# A nanobody against a Streptomyces HicB family antitoxin

The target was a type II toxin-antitoxin system HicB family antitoxin from Streptomyces, possibly a single domain of it.

Target sequence: MTIKVSAVVSHESPWWVARCVEAEVSSQGTSEQEALENLKDAVEAYLKAEPILTLDEPPRLEEIEVGS

Starting nanobody (both chains numbered sequentially, not by an antibody scheme): QVQLQESGGGLVQAGGSLRLSCAASGRGFSVDIMGWYRQAPGKERELVATITSGGKINYADSVRGRFTIARDNAKNTVYLQMNSLNPEDTAVYYCNALVRLRGLPGLWAYWGQGTQVTVSS

Modelled complex:
């Protein structure tokens, strides 16, 4: 059985960082693809130890304005 | 931050055994989950075994009964005892650790460089 989880990818030179929203697991790589593949494997390892709850719908990305 | 160093790979005859080790080093971290993955030429990387700090273990079906994972929490080291090896076990084996870093939320995954295991007939 496969499940879908959400990943946020950012370029934090010299690394690409991929963060799983649902499990609070992060990984990195020297490319976006590597970071995502490493994250996939890390989340799979995590789920063997701690099953996450099934989400009713995918999380959404929203923009908000903040002062600086 | 955290470095993982594998050792123990090599060439072995079918039916033989090898023991892999992987130590996590660095500052400001604690290890939650450690594990081993492997990747054979032309295949996807696959999970072999995991072990939590509390001792919960999971094995891939293909290695269950032949491989044993163990960890030494004081040394942040994980071991993989591989018995009854066959040519299908030939792969690069990677150590993985999911750690908590001081000052950061969640778990962060680190990977070793890999160690080659070759099983000949």

All structures and changes in binding described here were computed, not measured.

## CDR1, CDR2 and the target helix

Step 1 combined D32K in CDR1 with N58Y in CDR2. Asp32 had no stable contact, while Asn58 lay against target Lys48. The substitutions were predicted to enhance affinity and entered the parent sequence. Lys32 found no steady partner, and Tyr58 stayed on target Lys48. A ring may cover lysine's aliphatic stem better, though neither mutation was tested alone.

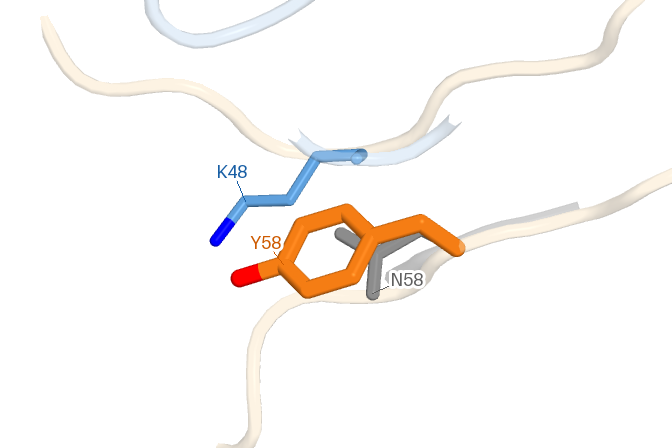
N58Y beside target Lys48, with the old side chain gray, the new one orange and the target blue. The close-ups each come from a single predicted structure, whose polar contacts are dashed; some don't hold up in repeat predictions, and the text doesn't count them.

Step 2 paired K56R in CDR2 with L98F in CDR3. Lys56 had touched target Ala49, and Leu98 target Ala42 and Tyr46. The pair was expected to weaken binding and was dropped. Arg56 formed a salt bridge with target Glu50, and Phe98 added target Val25 and Ala45, while binder Thr50 lost that alanine. The richer contacts did not explain the decline.

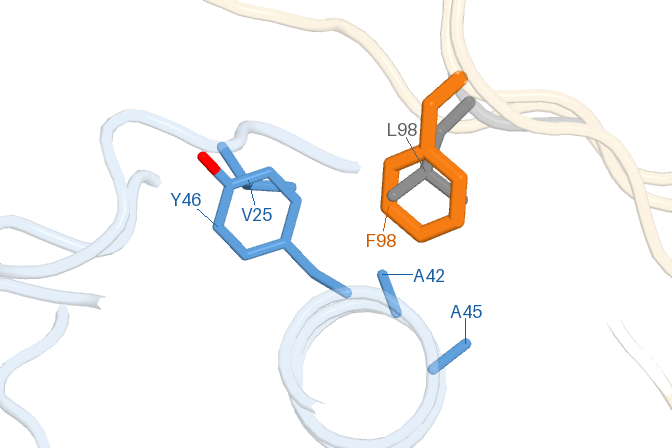
L98F among target Val25, Ala42, Ala45 and Tyr46.

## CDR3 and the target strands

Step 3 introduced L107F and W108Y. Leu107 had paired backbone to backbone with target Glu24 and Ser26 and rested on target Tyr46; Trp108 had covered target Val17, Arg19 and Ser26. The computed verdict was detrimental. Phe107 preserved the leucine's contacts, but Tyr108 kept only target Ser26, suggesting that the smaller ring could not span the strand surface.

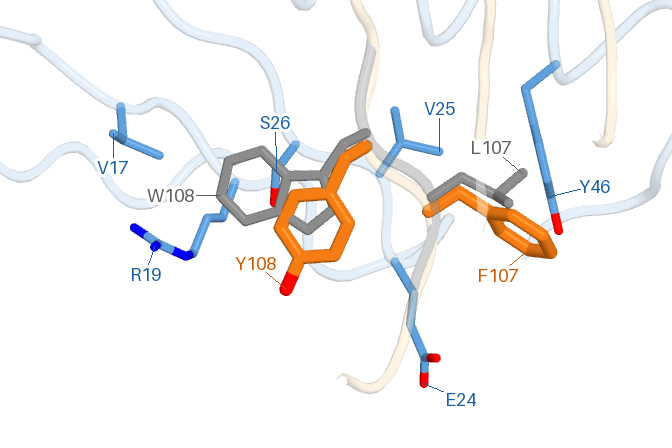
L107F and W108Y with target Val17, Arg19, Glu24, Val25, Ser26 and Tyr46.

Step 4 made T52I and L107G. Thr52 had grazed target Ala49, and Leu107 had bridged the target's strand and helix. Scoring suggested much poorer binding. Ile52 remained peripheral, and Gly107 kept the backbone bonds but lost target Tyr46. Binder Leu98 also left target Ala42. Lost packing and a floppier loop may have outweighed a new salt bridge from binder Arg100 to target Glu24.

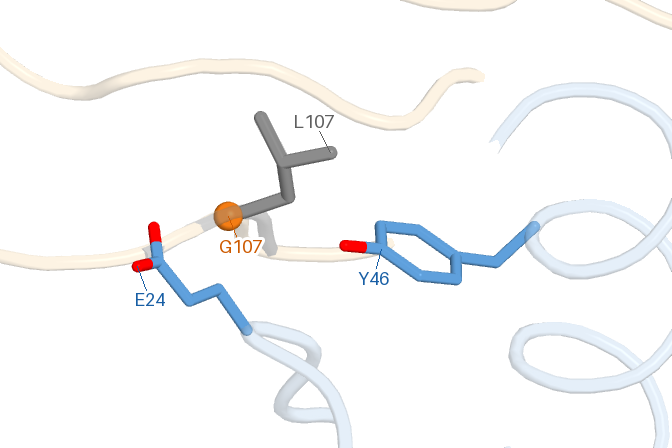
L107G near target Glu24 and Tyr46.

Step 5 brought G106Q and A109L. Gly106 had brushed target Glu24, and Ala109 had a backbone bond to target Ser26. The substitutions were predicted to reduce affinity sharply. The complex could not be modelled reliably, leaving no contacts to explain the loss.

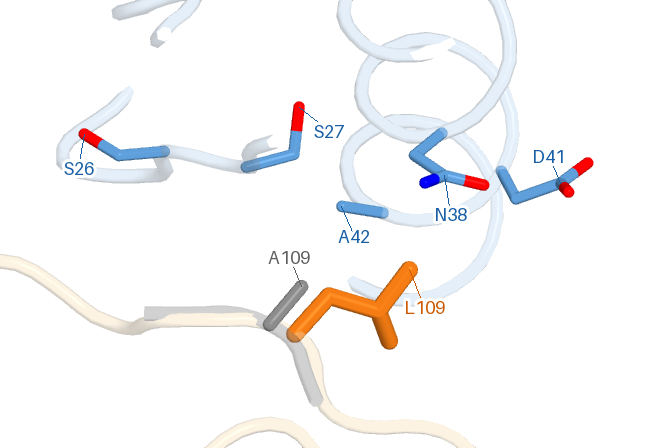
A109L with target Ser26, Ser27, Asn38, Asp41 and Ala42.

Step 6 joined G54S, at a position without steady contacts, to L107P, where the backbone paired with target Glu24 and Ser26. Binding was expected to weaken greatly. Ser54 stayed unengaged. Pro107 touched target Val25 and Tyr46 and kept the Ser26 bond, but lost the one to Glu24, probably because proline has no amide hydrogen to donate.

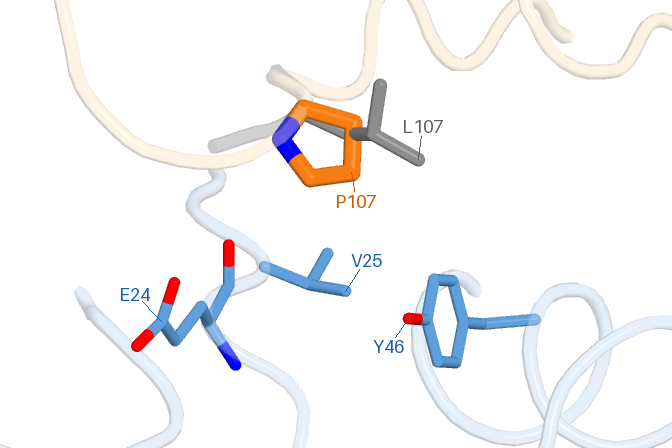
L107P beside target Glu24, Val25 and Tyr46.

Step 7 tried T52I with A109V. Thr52 had skimmed target Ala49, and Ala109 had held target Ser26 through its backbone. The modelled verdict was strongly detrimental. Ile52 settled against target Ala49, and Val109 added target Ser27 and Ala42. These gains offered no explanation, although branching next to the backbone might have strained either site.

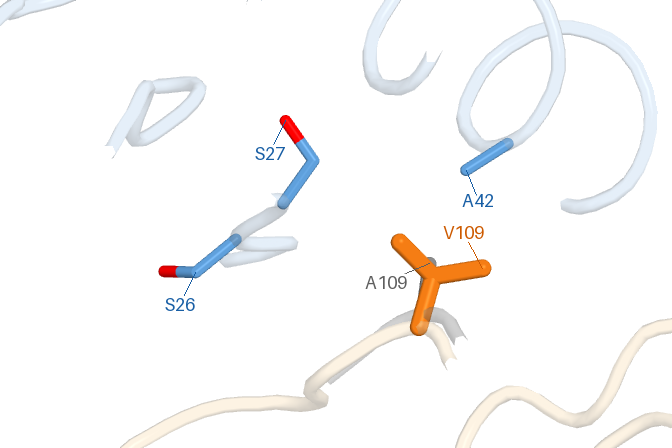
A109V with target Ser26, Ser27 and Ala42.

## Where helix and strand meet

Step 8 combined I33L and G106N. Ile33 had leaned on target Tyr46, and Gly106 had just reached target Glu24. Scoring suggested poorer binding. Leu33 shifted to target Ala45, which binder Thr50 lost, while Asn106 met target Glu24 and hydrogen-bonded to target Ser26. Uncovering the tyrosine or giving up glycine's flexibility could have been the cost.

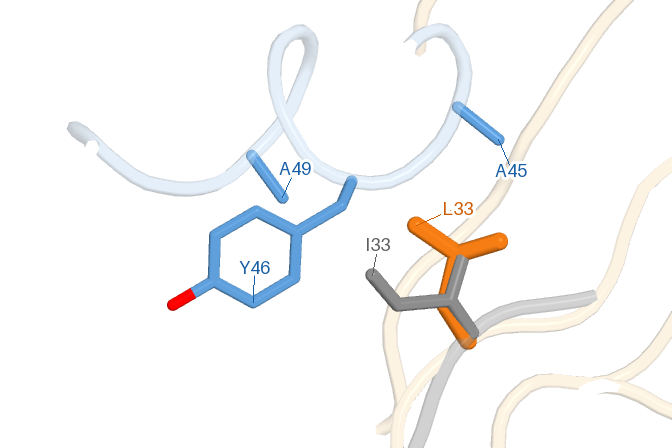
I33L near target Ala45, Tyr46 and Ala49.

Step 9 introduced L98W and A109F. Leu98 had sat on target Ala42 and Tyr46, and Ala109 had bonded to the backbone of target Ser26. The substitutions were predicted to enhance affinity, and both joined the parent sequence. Trp98 covered target Ala42 and Ala45 and hydrogen-bonded to the Ala42 backbone. Phe109 kept its strand pairing and reached target Asn38, Asp41 and Ala42, while binder Trp111 gained a hydrogen bond to that asparagine. Together, the rings probably filled space left by the helix's small alanines.

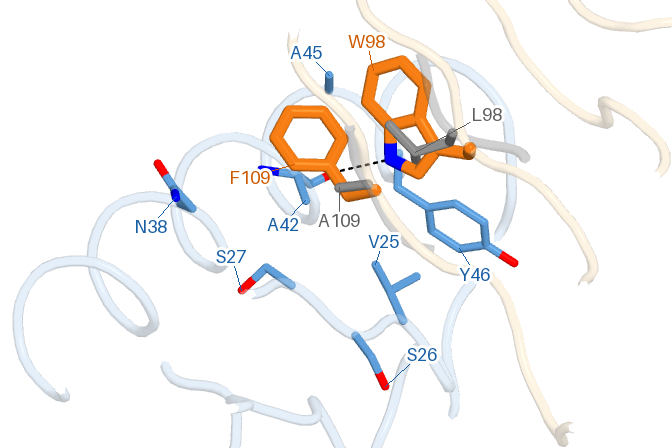
L98W and A109F with target Val25, Ser26, Ser27, Asn38, Ala42, Ala45 and Tyr46.

Step 10 made Y58K and L107P. Tyr58 had rested on target Lys48, and Leu107 had paired with the target strand. Much weaker binding was expected. No trustworthy pose emerged, though disrupted pairing and repulsion between lysines were plausible causes.

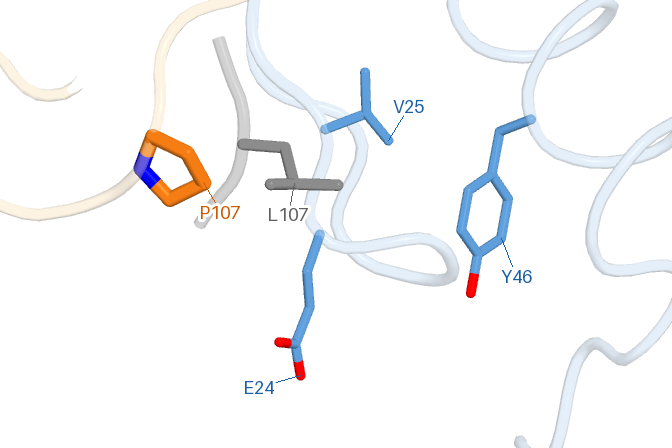
L107P with target Glu24, Val25 and Tyr46.

Step 11 paired L107F with Y110E. Leu107 had touched target Tyr46 alongside its strand pairing; Tyr110 had no lasting contact. The computed verdict was detrimental. Phe107 kept the backbone bonds but this time lost target Tyr46, which binder Lys32 picked up. Glu110 found no partner, and its charge may have been unwelcome near this acidic target.

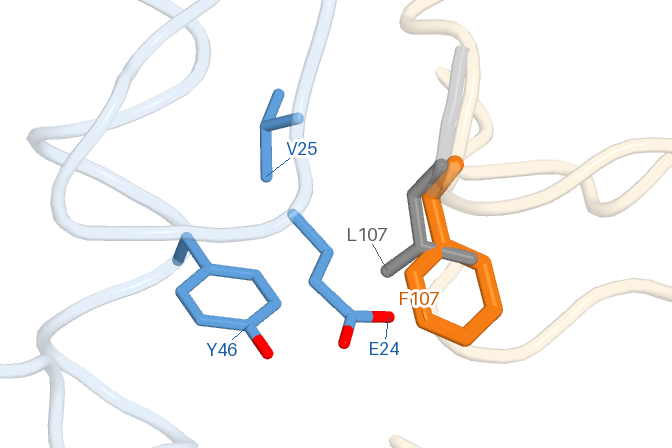
L107F beside target Glu24, Val25 and Tyr46.

Step 12 tested Y58F and W98F. Tyr58 had lain along target Lys48, and Trp98 had bonded to target Ala42 and covered Ala45. Scoring suggested poorer binding. Phe58 kept its contact, while Phe98 touched target Val25, Ala42, Ala45 and Tyr46 without a hydrogen bond. Losing the indole's shape and donor, or the tyrosine hydroxyl, might have mattered.

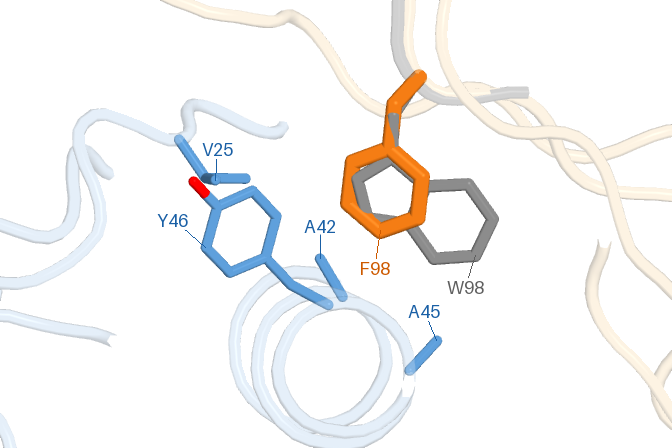
W98F among target Val25, Ala42, Ala45 and Tyr46.

## The CDR2 and CDR3 loops

Step 13 introduced K56P and G106P. Lys56 had hydrogen-bonded to the backbone of target Ala49, and Gly106 had grazed target Glu24. The substitutions were predicted to reduce affinity. Pro106 lay against target Glu24, Val25 and Ser26, but Pro56 lost touch with the target. The missing bond or stiffer loops may have been responsible.

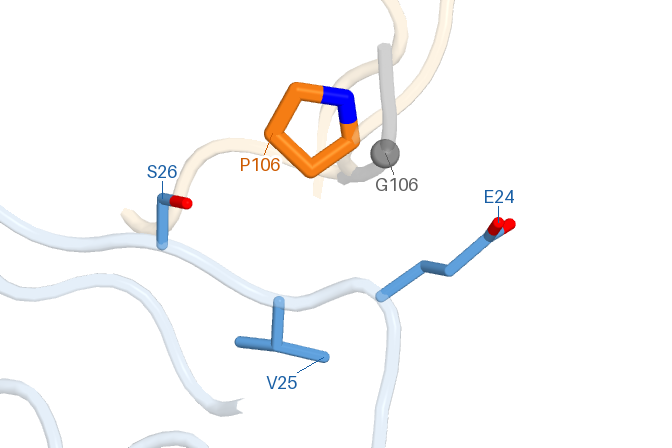
G106P beside target Glu24, Val25 and Ser26.

Step 14 combined T50I and L107S. Thr50 had only brushed target Ala45, whereas Leu107 had rested on target Tyr46. Binding was expected to be about unchanged, and the parent sequence stood. Ser107 kept the strand pairing but lost the tyrosine, which hydrogen-bonded to binder Lys32. Ile50 engaged target Ala45 and Lys48, so gains and losses may have cancelled.

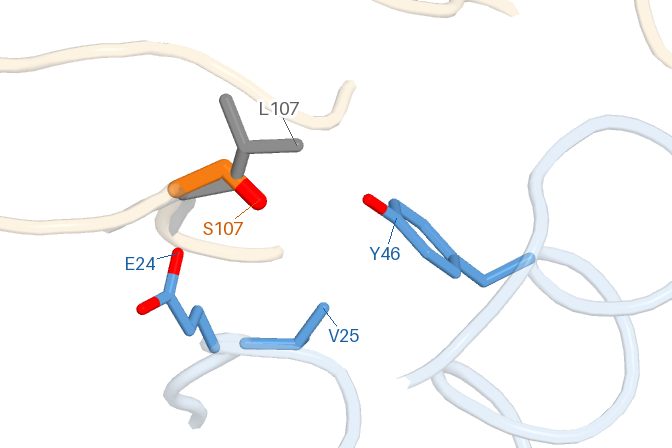
L107S near target Glu24, Val25 and Tyr46.

Step 15 made L101Y and P105S, at CDR3 positions with no steady target contact. The modelled verdict was beneficial, and both were carried forward. Neither new residue engaged the target, but binder Trp108 gained target Ser27 while binder Tyr37 lost target Ala45. The benefit was presumably indirect, perhaps through loop shape.

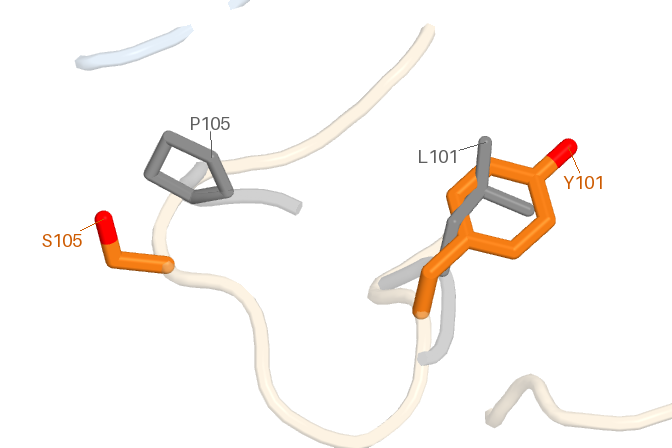
L101Y and P105S, with no target residue close enough to be drawn.

## Contacts along the helix and strand edge

Step 16 paired K56L with W98Y. Lys56 and Trp98 had hydrogen-bonded to the backbones of target Ala49 and Ala42, respectively. Scoring suggested much poorer binding. Leu56 still touched target Ala49 but lost the bond. Tyr98 bonded to the backbones of target Ala42 and Tyr46 and left Ala45, and binder Trp108 lost target Ser27. A hydrogen bond from position 98 was apparently not enough.

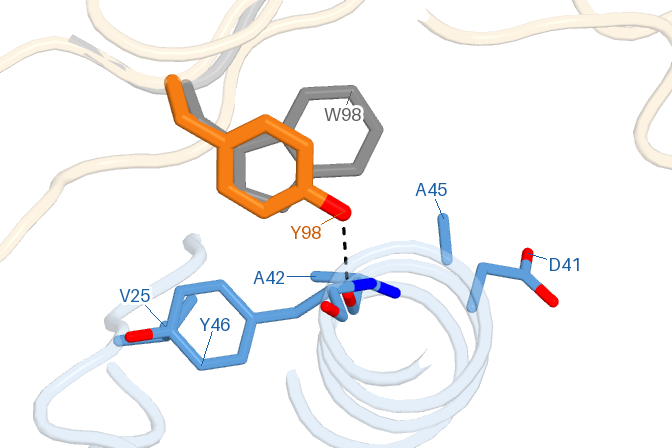
W98Y with target Val25, Asp41, Ala42, Ala45 and Tyr46.

Step 17 brought K56R and F109W. Lys56 had bonded to target Ala49, and Phe109 had paired with target Ser26 and touched Ala42. The substitutions were predicted to reduce affinity markedly. Arg56 added a salt bridge to target Glu50, and Trp109 reached target Asn38. However, binder Trp111 lost its hydrogen bond to that asparagine and its contact with target Asp41, suggesting that the larger ring crowded it.

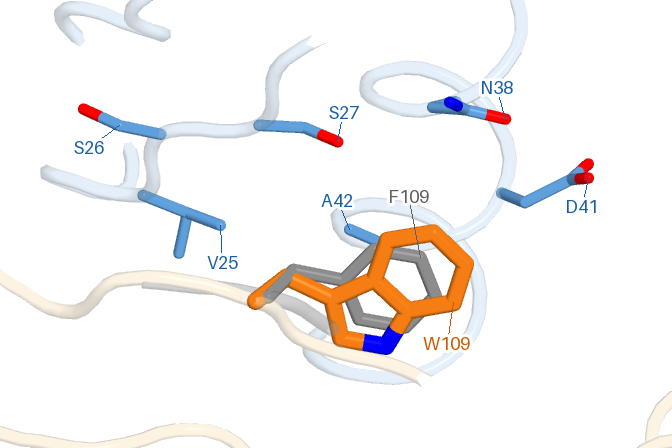
F109W with target Val25, Ser26, Ser27, Asn38, Asp41 and Ala42.

Step 18 applied the reversions Y58N and F109A, removing rings that had touched target Lys48 and Ala42. Binding was expected to weaken greatly. Asn58 hydrogen-bonded to the backbone of target Lys48, but Ala109 retained only its strand pairing, and binder Lys56, Trp108 and Trp111 each lost contacts. One or both rings probably helped seat their neighbours.

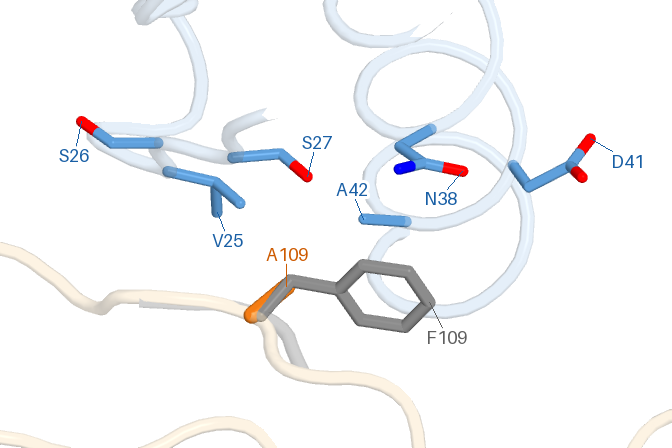
F109A with target Val25, Ser26, Ser27, Asn38, Asp41 and Ala42.

Step 19 combined G106A and L107P. Gly106 had skimmed target Glu24, and Leu107 had bonded to that residue's backbone. The computed verdict was strongly detrimental. No dependable pose was found, consistent with proline again disturbing the strand pairing.

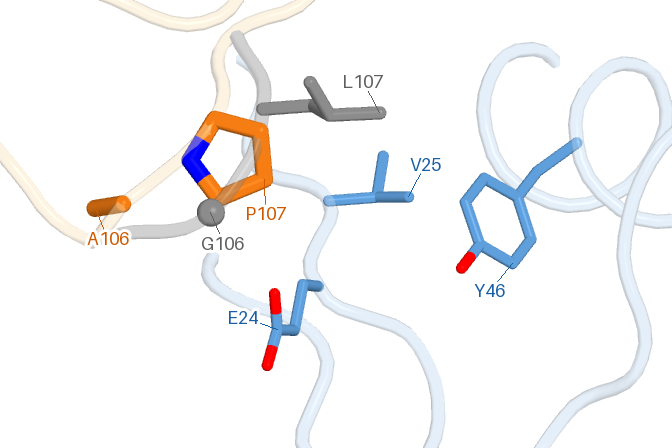
G106A and L107P near target Glu24, Val25 and Tyr46.

## What the predictions favored

The best design came from step 15 and carried D32K, N58Y, L98W, L101Y, P105S and A109F. It was predicted to bind far better than the start, with a confidently modelled interface.

Final sequence: QVQLQESGGGLVQAGGSLRLSCAASGRGFSVKIMGWYRQAPGKERELVATITSGGKIYYADSVRGRFTIARDNAKNTVYLQMNSLNPEDTAVYYCNAWVRYRGLSGLWFYWGQGTQVTVSS

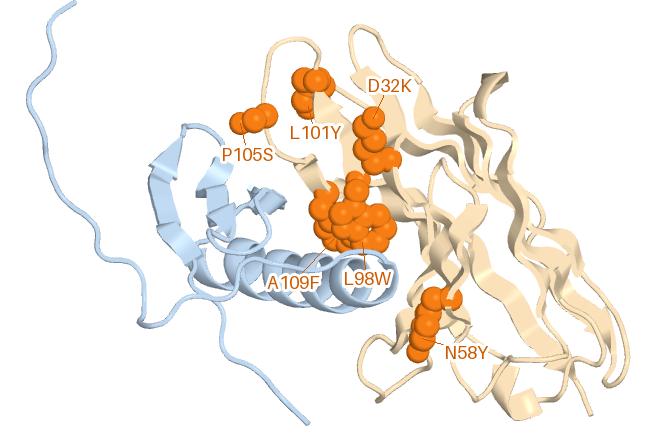
The final complex, with the target pale blue, the binder pale orange and side chains that differ from the start as orange spheres.

Along the target's strands, the predictions favored backbone pairing from binder positions 107 and 109 to target Glu24 and Ser26, with binder Trp108 spread over target Val17, Arg19, Ser26 and Ser27. Leucine suited position 107, though serine was tolerated alongside T50I.

On the helix, they favored binder Trp98 and Phe109 over target Ala42, Ile33 against target Tyr46, Tyr58 along target Lys48, and Lys56 bonding to the backbone of target Ala49. Framework residues Tyr37, Arg45 and Trp111 held target Asp41, with arginine supplying the opposite charge, while binder Leu47 covered target Ala45 and Lys48.

They disfavored proline at binder position 107 most consistently. Variants that replaced Gly106 or Lys56, put another ring at 98, or placed valine, leucine or tryptophan at 109 also fared worse, although every mutation had a partner that could share the blame. Extra contacts, even salt bridges, did not by themselves improve predicted binding.